# Shaping a nanobody against a cupin domain protein

The starting design is a nanobody (VHH) that sits across the strands and adjoining loops of its target, a cupin domain-containing protein from Actinomycetes. All structures and binding effects here come from computation rather than measurement.

Target sequence: MQELHPIGNKVLFENELVRVWQVDLDSREELPLHQHEVPYLVMHQTDGHLGVADADGSRARDVAADTFEWHAVGELHALTNLGDARYRNLLIELRTLRSNP

Starting nanobody: DVQLQESGGGSVQAGGSLTLSCTASGLTSDLRVNGWYRQAPGKERELIATIIPYGVTLYKDSVQGRFIITRDNTGDNTKSTVTLQMNRLKPEDTAVYYCNTYDIDTQKATWGQGTRVTVSS

A model of the two together, with the target as the first chain:
């Protein structure tokens, strides 16, 4: 039975509308299997070469510093820093928004 | 030391507009969360608008579409102004409004003393 883990390394701030996480992975570190229960934004603080593993398999992708990604609720995956440099992002949960089917 | 000064409160008729300002000095970090809260008589203080790092804004449903939070650095890097533009005001918006700033790096919050807004029918 796989356990679910936190969606980031540390909660930096929380109010009724948002929760802000730090994701901070050294080279080859993994943010192990986790599930997102609300919609969220990712702001990449560094460039990154990332591995994403989910039910469909594993894939690599590149991301650029200072770019945003919006993500819907329900993603279940693990994230690995496949690069040689430290990867960091801010992950911002939107607590007042729910998935709207 | 971070210092906050709120201004812009007052009385207005329903349907009117007001702009609240919150000027901060003594700032040391770019990673800040700002909020506007309000407290009506006999009620708990409630968060109504927040602006988080990189300028993303979120609002309580009761003010969505009527209120706009903005943040602007003025002068040198140690000062900032956070503004709440309040449009189409309703009597139920009557409250004392508070701004705050939270510095993610130092984990310290600073609150304003509050500014009163009265909206008459």
């Amino acid at each position: 039975m796989q356990e679910l883990h936190p969606i980031g390394n540390k909660v930096l701030f929380e109010n009724e509308l948002v929760r802000v996480w730090q994701v901070d992975l050294d080279s080859r570190e993994e943010l192990p299997l986790h599930q997102h229960e609300v919609p969220y934004l990712v702001m990449h603080q560094t460039d990154g070469h990332l591995g994403v593993a989910d039910a469909d398999g594993s894939r690599a992708r590149d991301v650029a510093a200072d770019t945003f990604e919006w993500h819907a609720v329900g993603e279940l995956h693990a994230l690995t820093n496949l690069g040689d440099a430290r990867y960091r992002n801010l992950l911002i949960e939107l607590r007042t928004l729910r998935s709207n089917p | 030391d971070v210092q906050l000064q709120e201004s812009g409160g007052g009385s207005v008729q329903a349907g009117g507009s007001l702009t609240l300002s919150c000027t901060a000095s003594g700032l040391t970090s770019d990673l800040r969360v700002n909020g506007w809260y309000r407290q009506a008589p006999g009620k708990e203080r409630e968060l109504i608008a927040t602006i988080i790092p990189y300028g993303v804004t979120l609002y309580k449903d009761s003010v969505q579409g009527r209120f706009i939070i903005t943040r602007d650095n003025t002068g040198d890097n140690t000062k900032s102004t956070v503004t709440l533009q309040m449009n189409r005001l309703k009597p139920e918006d009557t409250a004392v409004y508070y701004c705050n700033t939270y510095d993610i790096d130092t984990q310290k919050a600073t609150w304003g003393q509050g500014t009163r807004v009265t909206v008459s029918s």

Numbering is sequential along each chain, not by an antibody scheme. In the nanobody's CDR2, Ile52, Tyr54, Val56 and Leu58 cover a hydrophobic surface that includes target Val18, Leu41, Met43 and Phe68. In CDR3, Tyr102 meets target Phe13 and Ile104 meets target Leu12, while framework Lys60 forms a salt bridge with target Glu16.

Each mutant is made from and compared with the reference, the best design so far.

## Thr50Ile, Tyr54Ser and Tyr59Ile

What do these three CDR2 substitutions do to the starting design?

Result: They are predicted to be very damaging, and no reliable pose emerges. Isoleucine cannot make Thr50's hydrogen bond to target Asn15, and serine lacks the ring that Tyr54 lays against target Met43 and Phe68. Either loss could contribute.

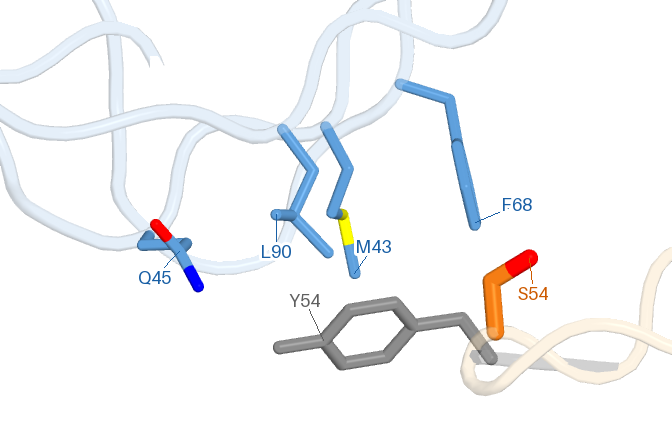
Tyr54Ser is overlaid on the reference pose near target Met43 and Phe68, with the old side chain gray, the new one orange and target residues blue. Throughout, dashed lines are the polar contacts of just the one model drawn; the text counts only contacts that most of the models share.

## Tyr54Asp and Ile104Asn

How do polar side chains fare at these CDR2 and CDR3 sites?

Result: The mutant is a far poorer predicted binder and cannot be placed with confidence. Tyr54 rests on target Met43 and Phe68, and Ile104 on target Leu12. Such nonpolar partners probably offer polar replacements little compensation for shedding water.

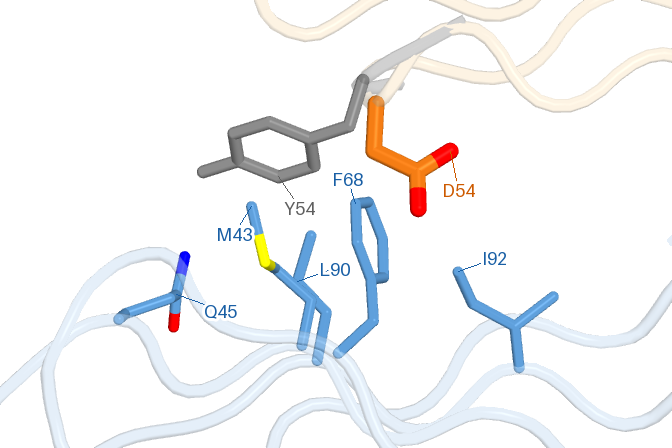
Tyr54Asp is overlaid on the reference pose beside target Met43 and Phe68.

## Asn34Asp, Tyr102Met and Gln107Glu

What follows when CDR1 and CDR3 each take an acid and methionine replaces a ring?

Result: Much weaker binding is expected, with no dependable pose. In the reference, Asn34 has no lasting contact and Gln107 only grazes target Lys10. Losing Tyr102's ring against target Phe13 is therefore a plausible cause, though it is not isolated.

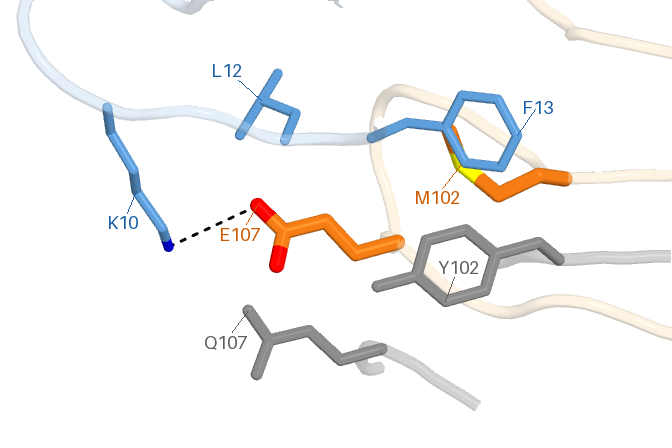
Tyr102Met and Gln107Glu appear with target Lys10, Leu12 and Phe13.

## Tyr54Val and Tyr59Phe

What happens when both CDR2 tyrosines become purely nonpolar residues?

Result: The pair is computed to be favorable, and this mutant becomes the reference. Val54 keeps the contacts with target Met43 and Phe68 and adds target Leu41, while binder Val56 gains target Trp70. A compact side chain may let the loop settle closer. Phe59, like the tyrosine, only brushes target Leu17.

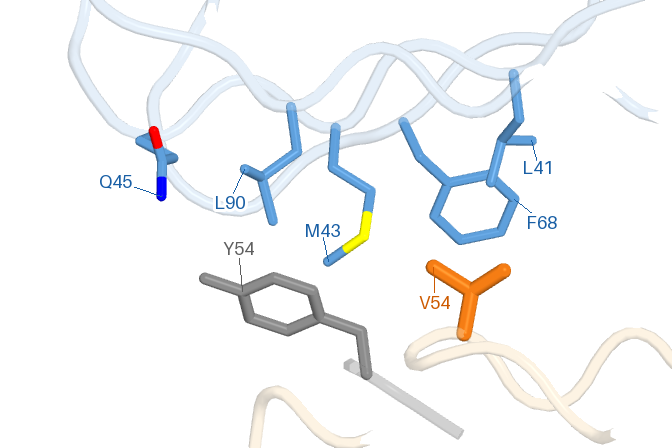
Tyr54Val is shown among target Leu41, Met43 and Phe68.

## Phe59Asp and Tyr102Phe

How does the design respond to an acid in CDR2 and one less hydroxyl in CDR3?

Result: It is a better predicted binder, and both substitutions carry forward. Phe102 trades tyrosine's hydrogen bond to the target Leu12 backbone for packing against that residue, and stays on target Phe13. Binder Ile104 shifts from target Leu12 to Leu90, and binder Lys60 gains target Leu17. Position 59 remains peripheral, which may explain why it accepts a charge.

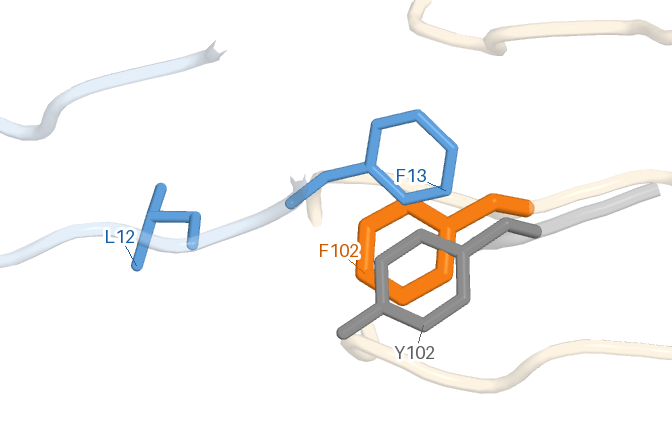
Tyr102Phe is shown beside target Leu12 and Phe13.

## Phe102Met and Gln107Tyr

What if CDR3 gives up one ring and acquires another?

Result: The exchange is computed to be highly unfavorable, and the pose is uncertain. Flexible methionine may be a poor substitute for Phe102's flat face against target Leu12 and Phe13. Tyr107 also adds bulk where glutamine merely skims target Lys10 and Leu12.

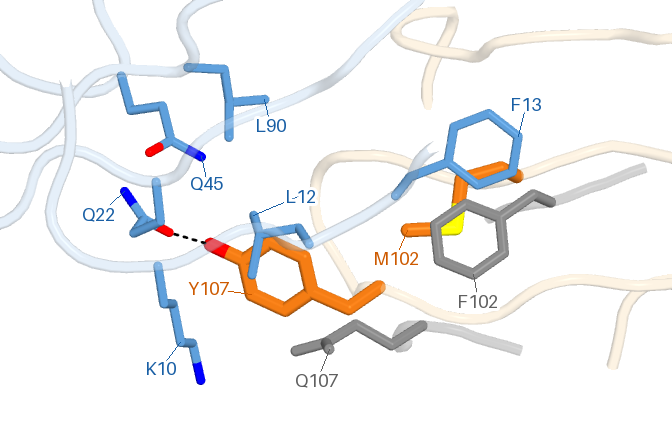
Phe102Met and Gln107Tyr appear near target Lys10, Leu12 and Phe13.

## Leu31Ile, Thr50Ser and Gln107Ser

What does one modest substitution in each CDR do?

Result: This mutant is expected to be a weaker binder. Ser50 hydrogen-bonds to target Asn15 but lacks threonine's packing against target Leu17, so the missing methyl may matter. Ser107 loses the light touch on target Lys10 and Leu12, while position 31 stays at the fringe of target Met43 and Leu90.

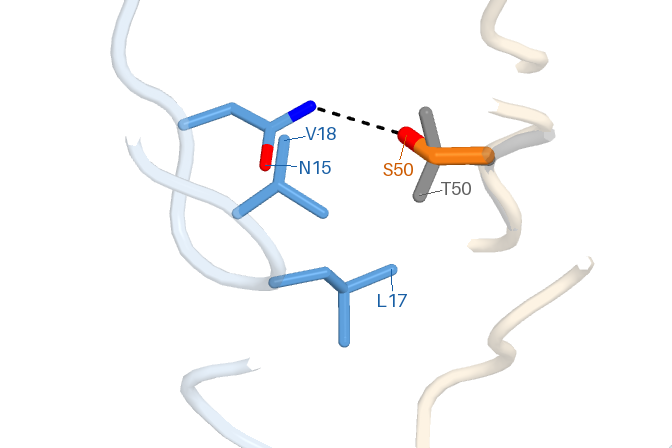
Thr50Ser is shown with target Asn15, Leu17 and Val18.

## Ile52Val and Val54Pro

How does CDR2 take a shorter side chain and a proline?

Result: The pair is predicted to be tolerated, with no clear gain, so the reference stands. Val52 retains target Val18 and Ile92. Pro54 keeps target Phe68 but loses Leu41 and Met43, which binder Val56 and Leu31 respectively pick up, perhaps in compensation.

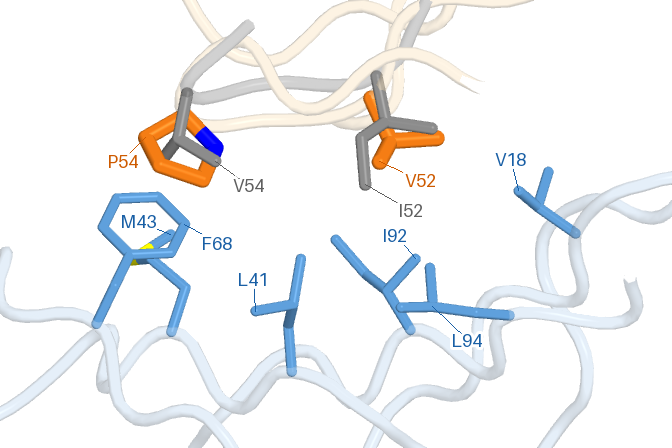
Ile52Val and Val54Pro appear with target Val18, Leu41, Met43, Phe68 and Ile92.

## Asp59Glu and Ile104Ser

What comes of a longer acid in CDR2 and a serine in CDR3?

Result: Together they are predicted to be severely damaging. The contacts do not show why: position 59 still grazes target Leu17, and position 104 still meets target Leu90. Serine may simply bury less nonpolar surface than isoleucine.

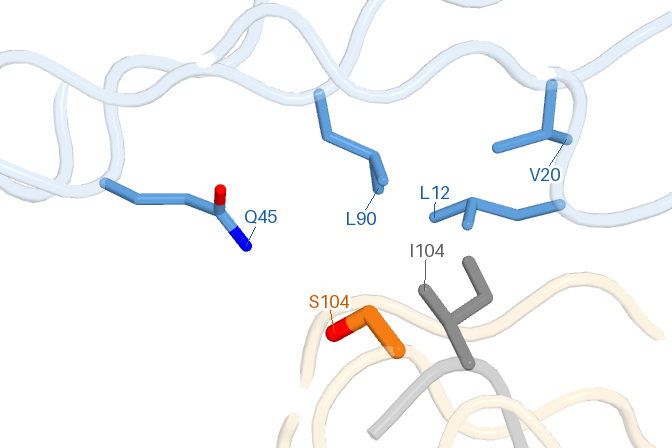
Ile104Ser is shown near target Leu12, Val20 and Leu90.

## Gly55Asp, Asn100Gln and Gln107Glu

What is the effect of two added acids and a longer amide?

Result: The combination is predicted to be advantageous and becomes the reference. Glu107 turns glancing contacts into a salt bridge with target Lys10 and packing on target Leu12. Gln100 now brushes target Phe13, position 55 still lacks a steady partner, and binder Thr50 gains a hydrogen bond to target Asn15 and contact with target Val18. The charge pair likely helps, but is not tested alone.

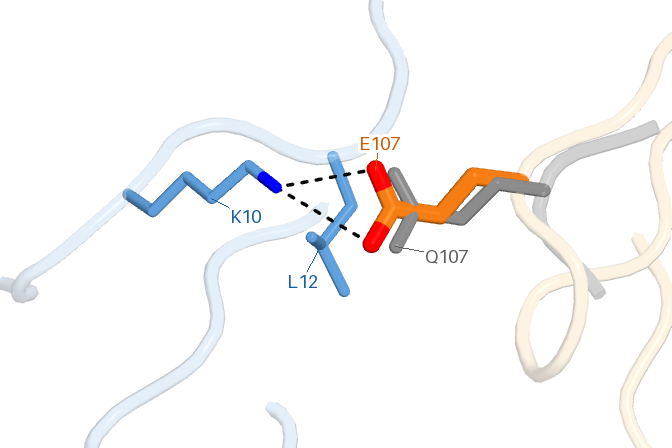
Gln107Glu is shown with target Lys10 and Leu12.

## Val54Gly and Ile104Phe

What if CDR2 sheds a side chain while one in CDR3 grows?

Result: A far poorer predicted binder emerges. Gly54 hardly reaches target Phe68, valine's partner, and binder Pro53 loses target Met43. Phe104 adds target Leu12 and Val20 to Leu90, so either its extra contacts cannot offset the CDR2 losses or the ring itself fits badly.

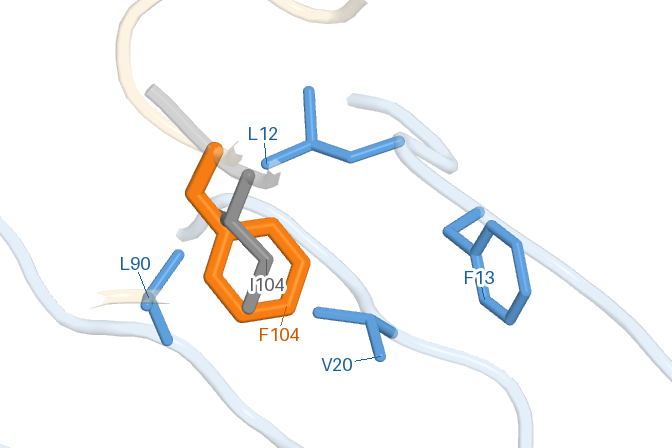
Ile104Phe appears among target Leu12, Phe13, Val20 and Leu90.

## Val54Tyr, Phe102Tyr and Glu107Gln

How do three starting residues behave in the current reference?

Result: Restoring them is computed to be unfavorable. Tyr54 adds target Met43 and Tyr102 regains its hydrogen bond to the target Leu12 backbone. However, Gln107 forfeits the salt bridge with target Lys10, and binder Thr50 loses target Asn15 and Val18. These losses seem to outweigh the gains.

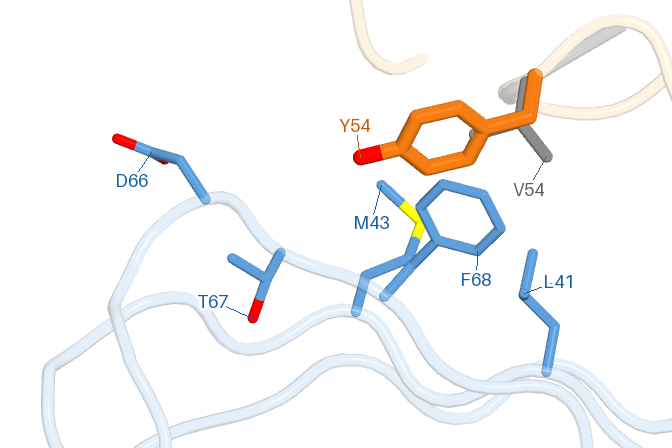
Val54Tyr is shown near target Leu41, Met43 and Phe68.

## Ile52Val and Ala109Asn

What does trimming a CDR2 side chain do alongside a new CDR3 amide?

Result: Binding is expected to be about as strong as before, and the reference stays. Valine covers target Val18 and Ile92 as isoleucine does. Asn109 edges up to target Phe13, and binder Gln100 settles against that ring, without evident benefit.

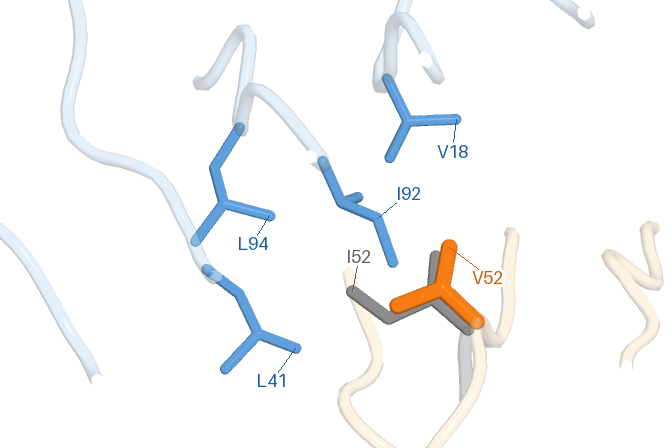
Ile52Val is shown with target Val18 and Ile92.

## Pro53Arg and Val56Thr

How does CDR2 fare with a positive charge and another hydroxyl?

Result: The mutant is expected to be a much weaker binder. Position 53 leaves target Met43 and Ile92 for Phe68, which binder Val54 loses, and position 56 moves from target Trp70 to Leu41. Polar groups probably suit this greasy patch poorly, and proline may help shape the loop.

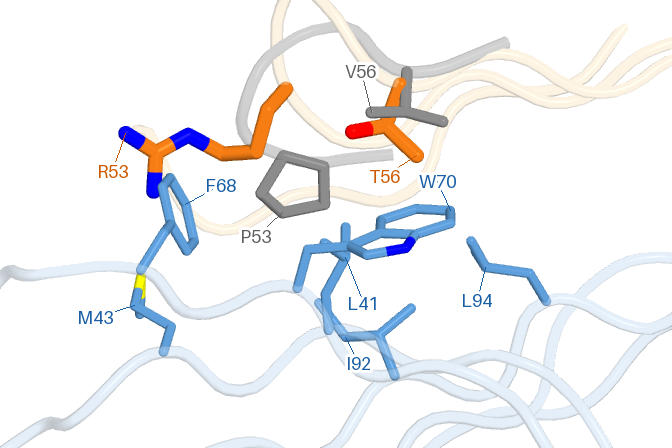
Pro53Arg and Val56Thr appear with target Leu41, Met43, Phe68, Trp70 and Ile92.

## Ile52Val, Val54Pro and Asp105Leu

What happens when a CDR3 leucine accompanies the valine and proline pair?

Result: The set is computed to be roughly neutral and is not kept. Val52 and Pro54 hold their predecessors' contacts, while binder Pro53 moves from target Met43 to Phe68. Leu105 replaces an uninvolved aspartate and only skims target Gln45, probably burying little.

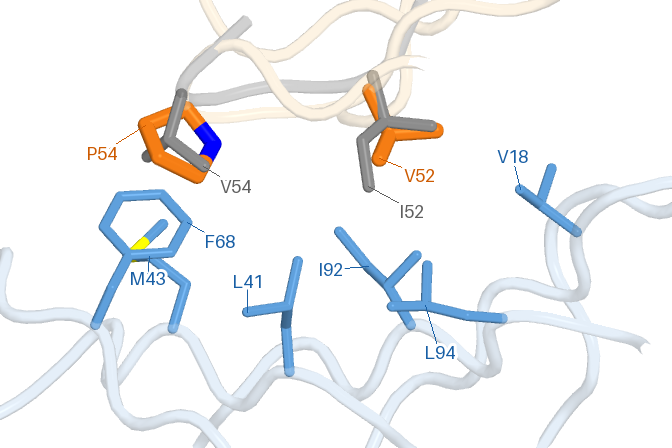
Ile52Val and Val54Pro are shown near target Val18, Met43, Phe68 and Ile92.

## Arg32Thr, Ile52Val and Val54Pro

What if the same pair comes with one less charge in CDR1?

Result: This is a comparable predicted binder, leaving the reference unchanged. Neither residue at position 32 steadily engages the target, and positions 52 and 54 keep their partners. Binder Pro53 exchanges target Met43 and Ile92 for Phe68 while binder Leu31 takes up target Met43, apparently an even trade.

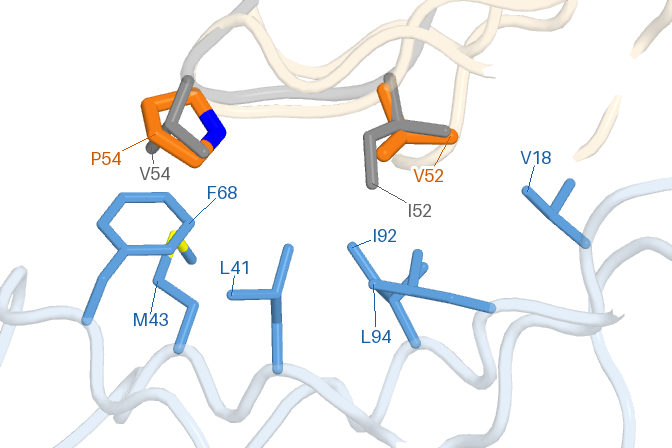
Ile52Val and Val54Pro appear beside target Val18, Met43, Phe68 and Ile92.

## What this target asks of a binder

The best design overall carries Tyr54Val, Gly55Asp, Tyr59Asp, Asn100Gln, Tyr102Phe and Gln107Glu. It is a far better predicted binder than the start, with a confidently modelled interface.

Final nanobody: DVQLQESGGGSVQAGGSLTLSCTASGLTSDLRVNGWYRQAPGKERELIATIIPVDVTLDKDSVQGRFIITRDNTGDNTKSTVTLQMNRLKPEDTAVYYCQTFDIDTEKATWGQGTRVTVSS

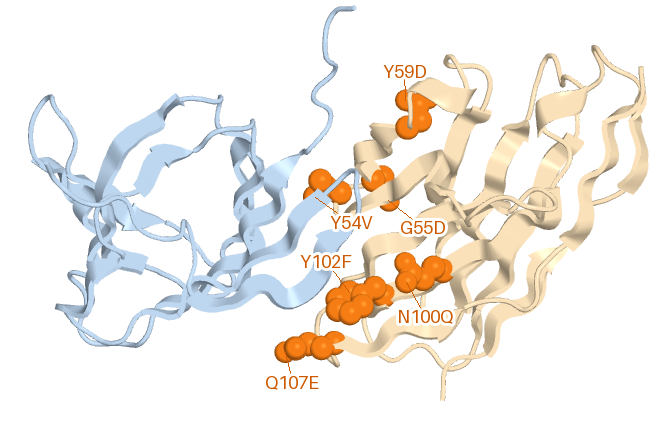
The final complex shows the target in pale blue and the binder in pale orange, with side chains that differ from the start as orange spheres.

The predictions favor a compact, nonpolar CDR2 over target Val18, Met43, Phe68, Trp70 and Ile92: isoleucine or valine at binder position 52, proline at 53, valine or proline at 54, and valine at 56. Binder Thr50 supplies both a hydrogen bond to target Asn15 and packing. In CDR3, they favor Phe102 against target Leu12 and Phe13, and Ile104 against target Leu90. Around this core, binder Lys60, Asp61 and Glu107 pair with target Glu16, Arg98 and Lys10, respectively.

Because substitutions come in groups, individual blame is tentative. Still, the predictions argue against glycine or small polar residues at binder position 54, arginine at 53 with threonine at 56, methionine at 102, and polar residues at 104.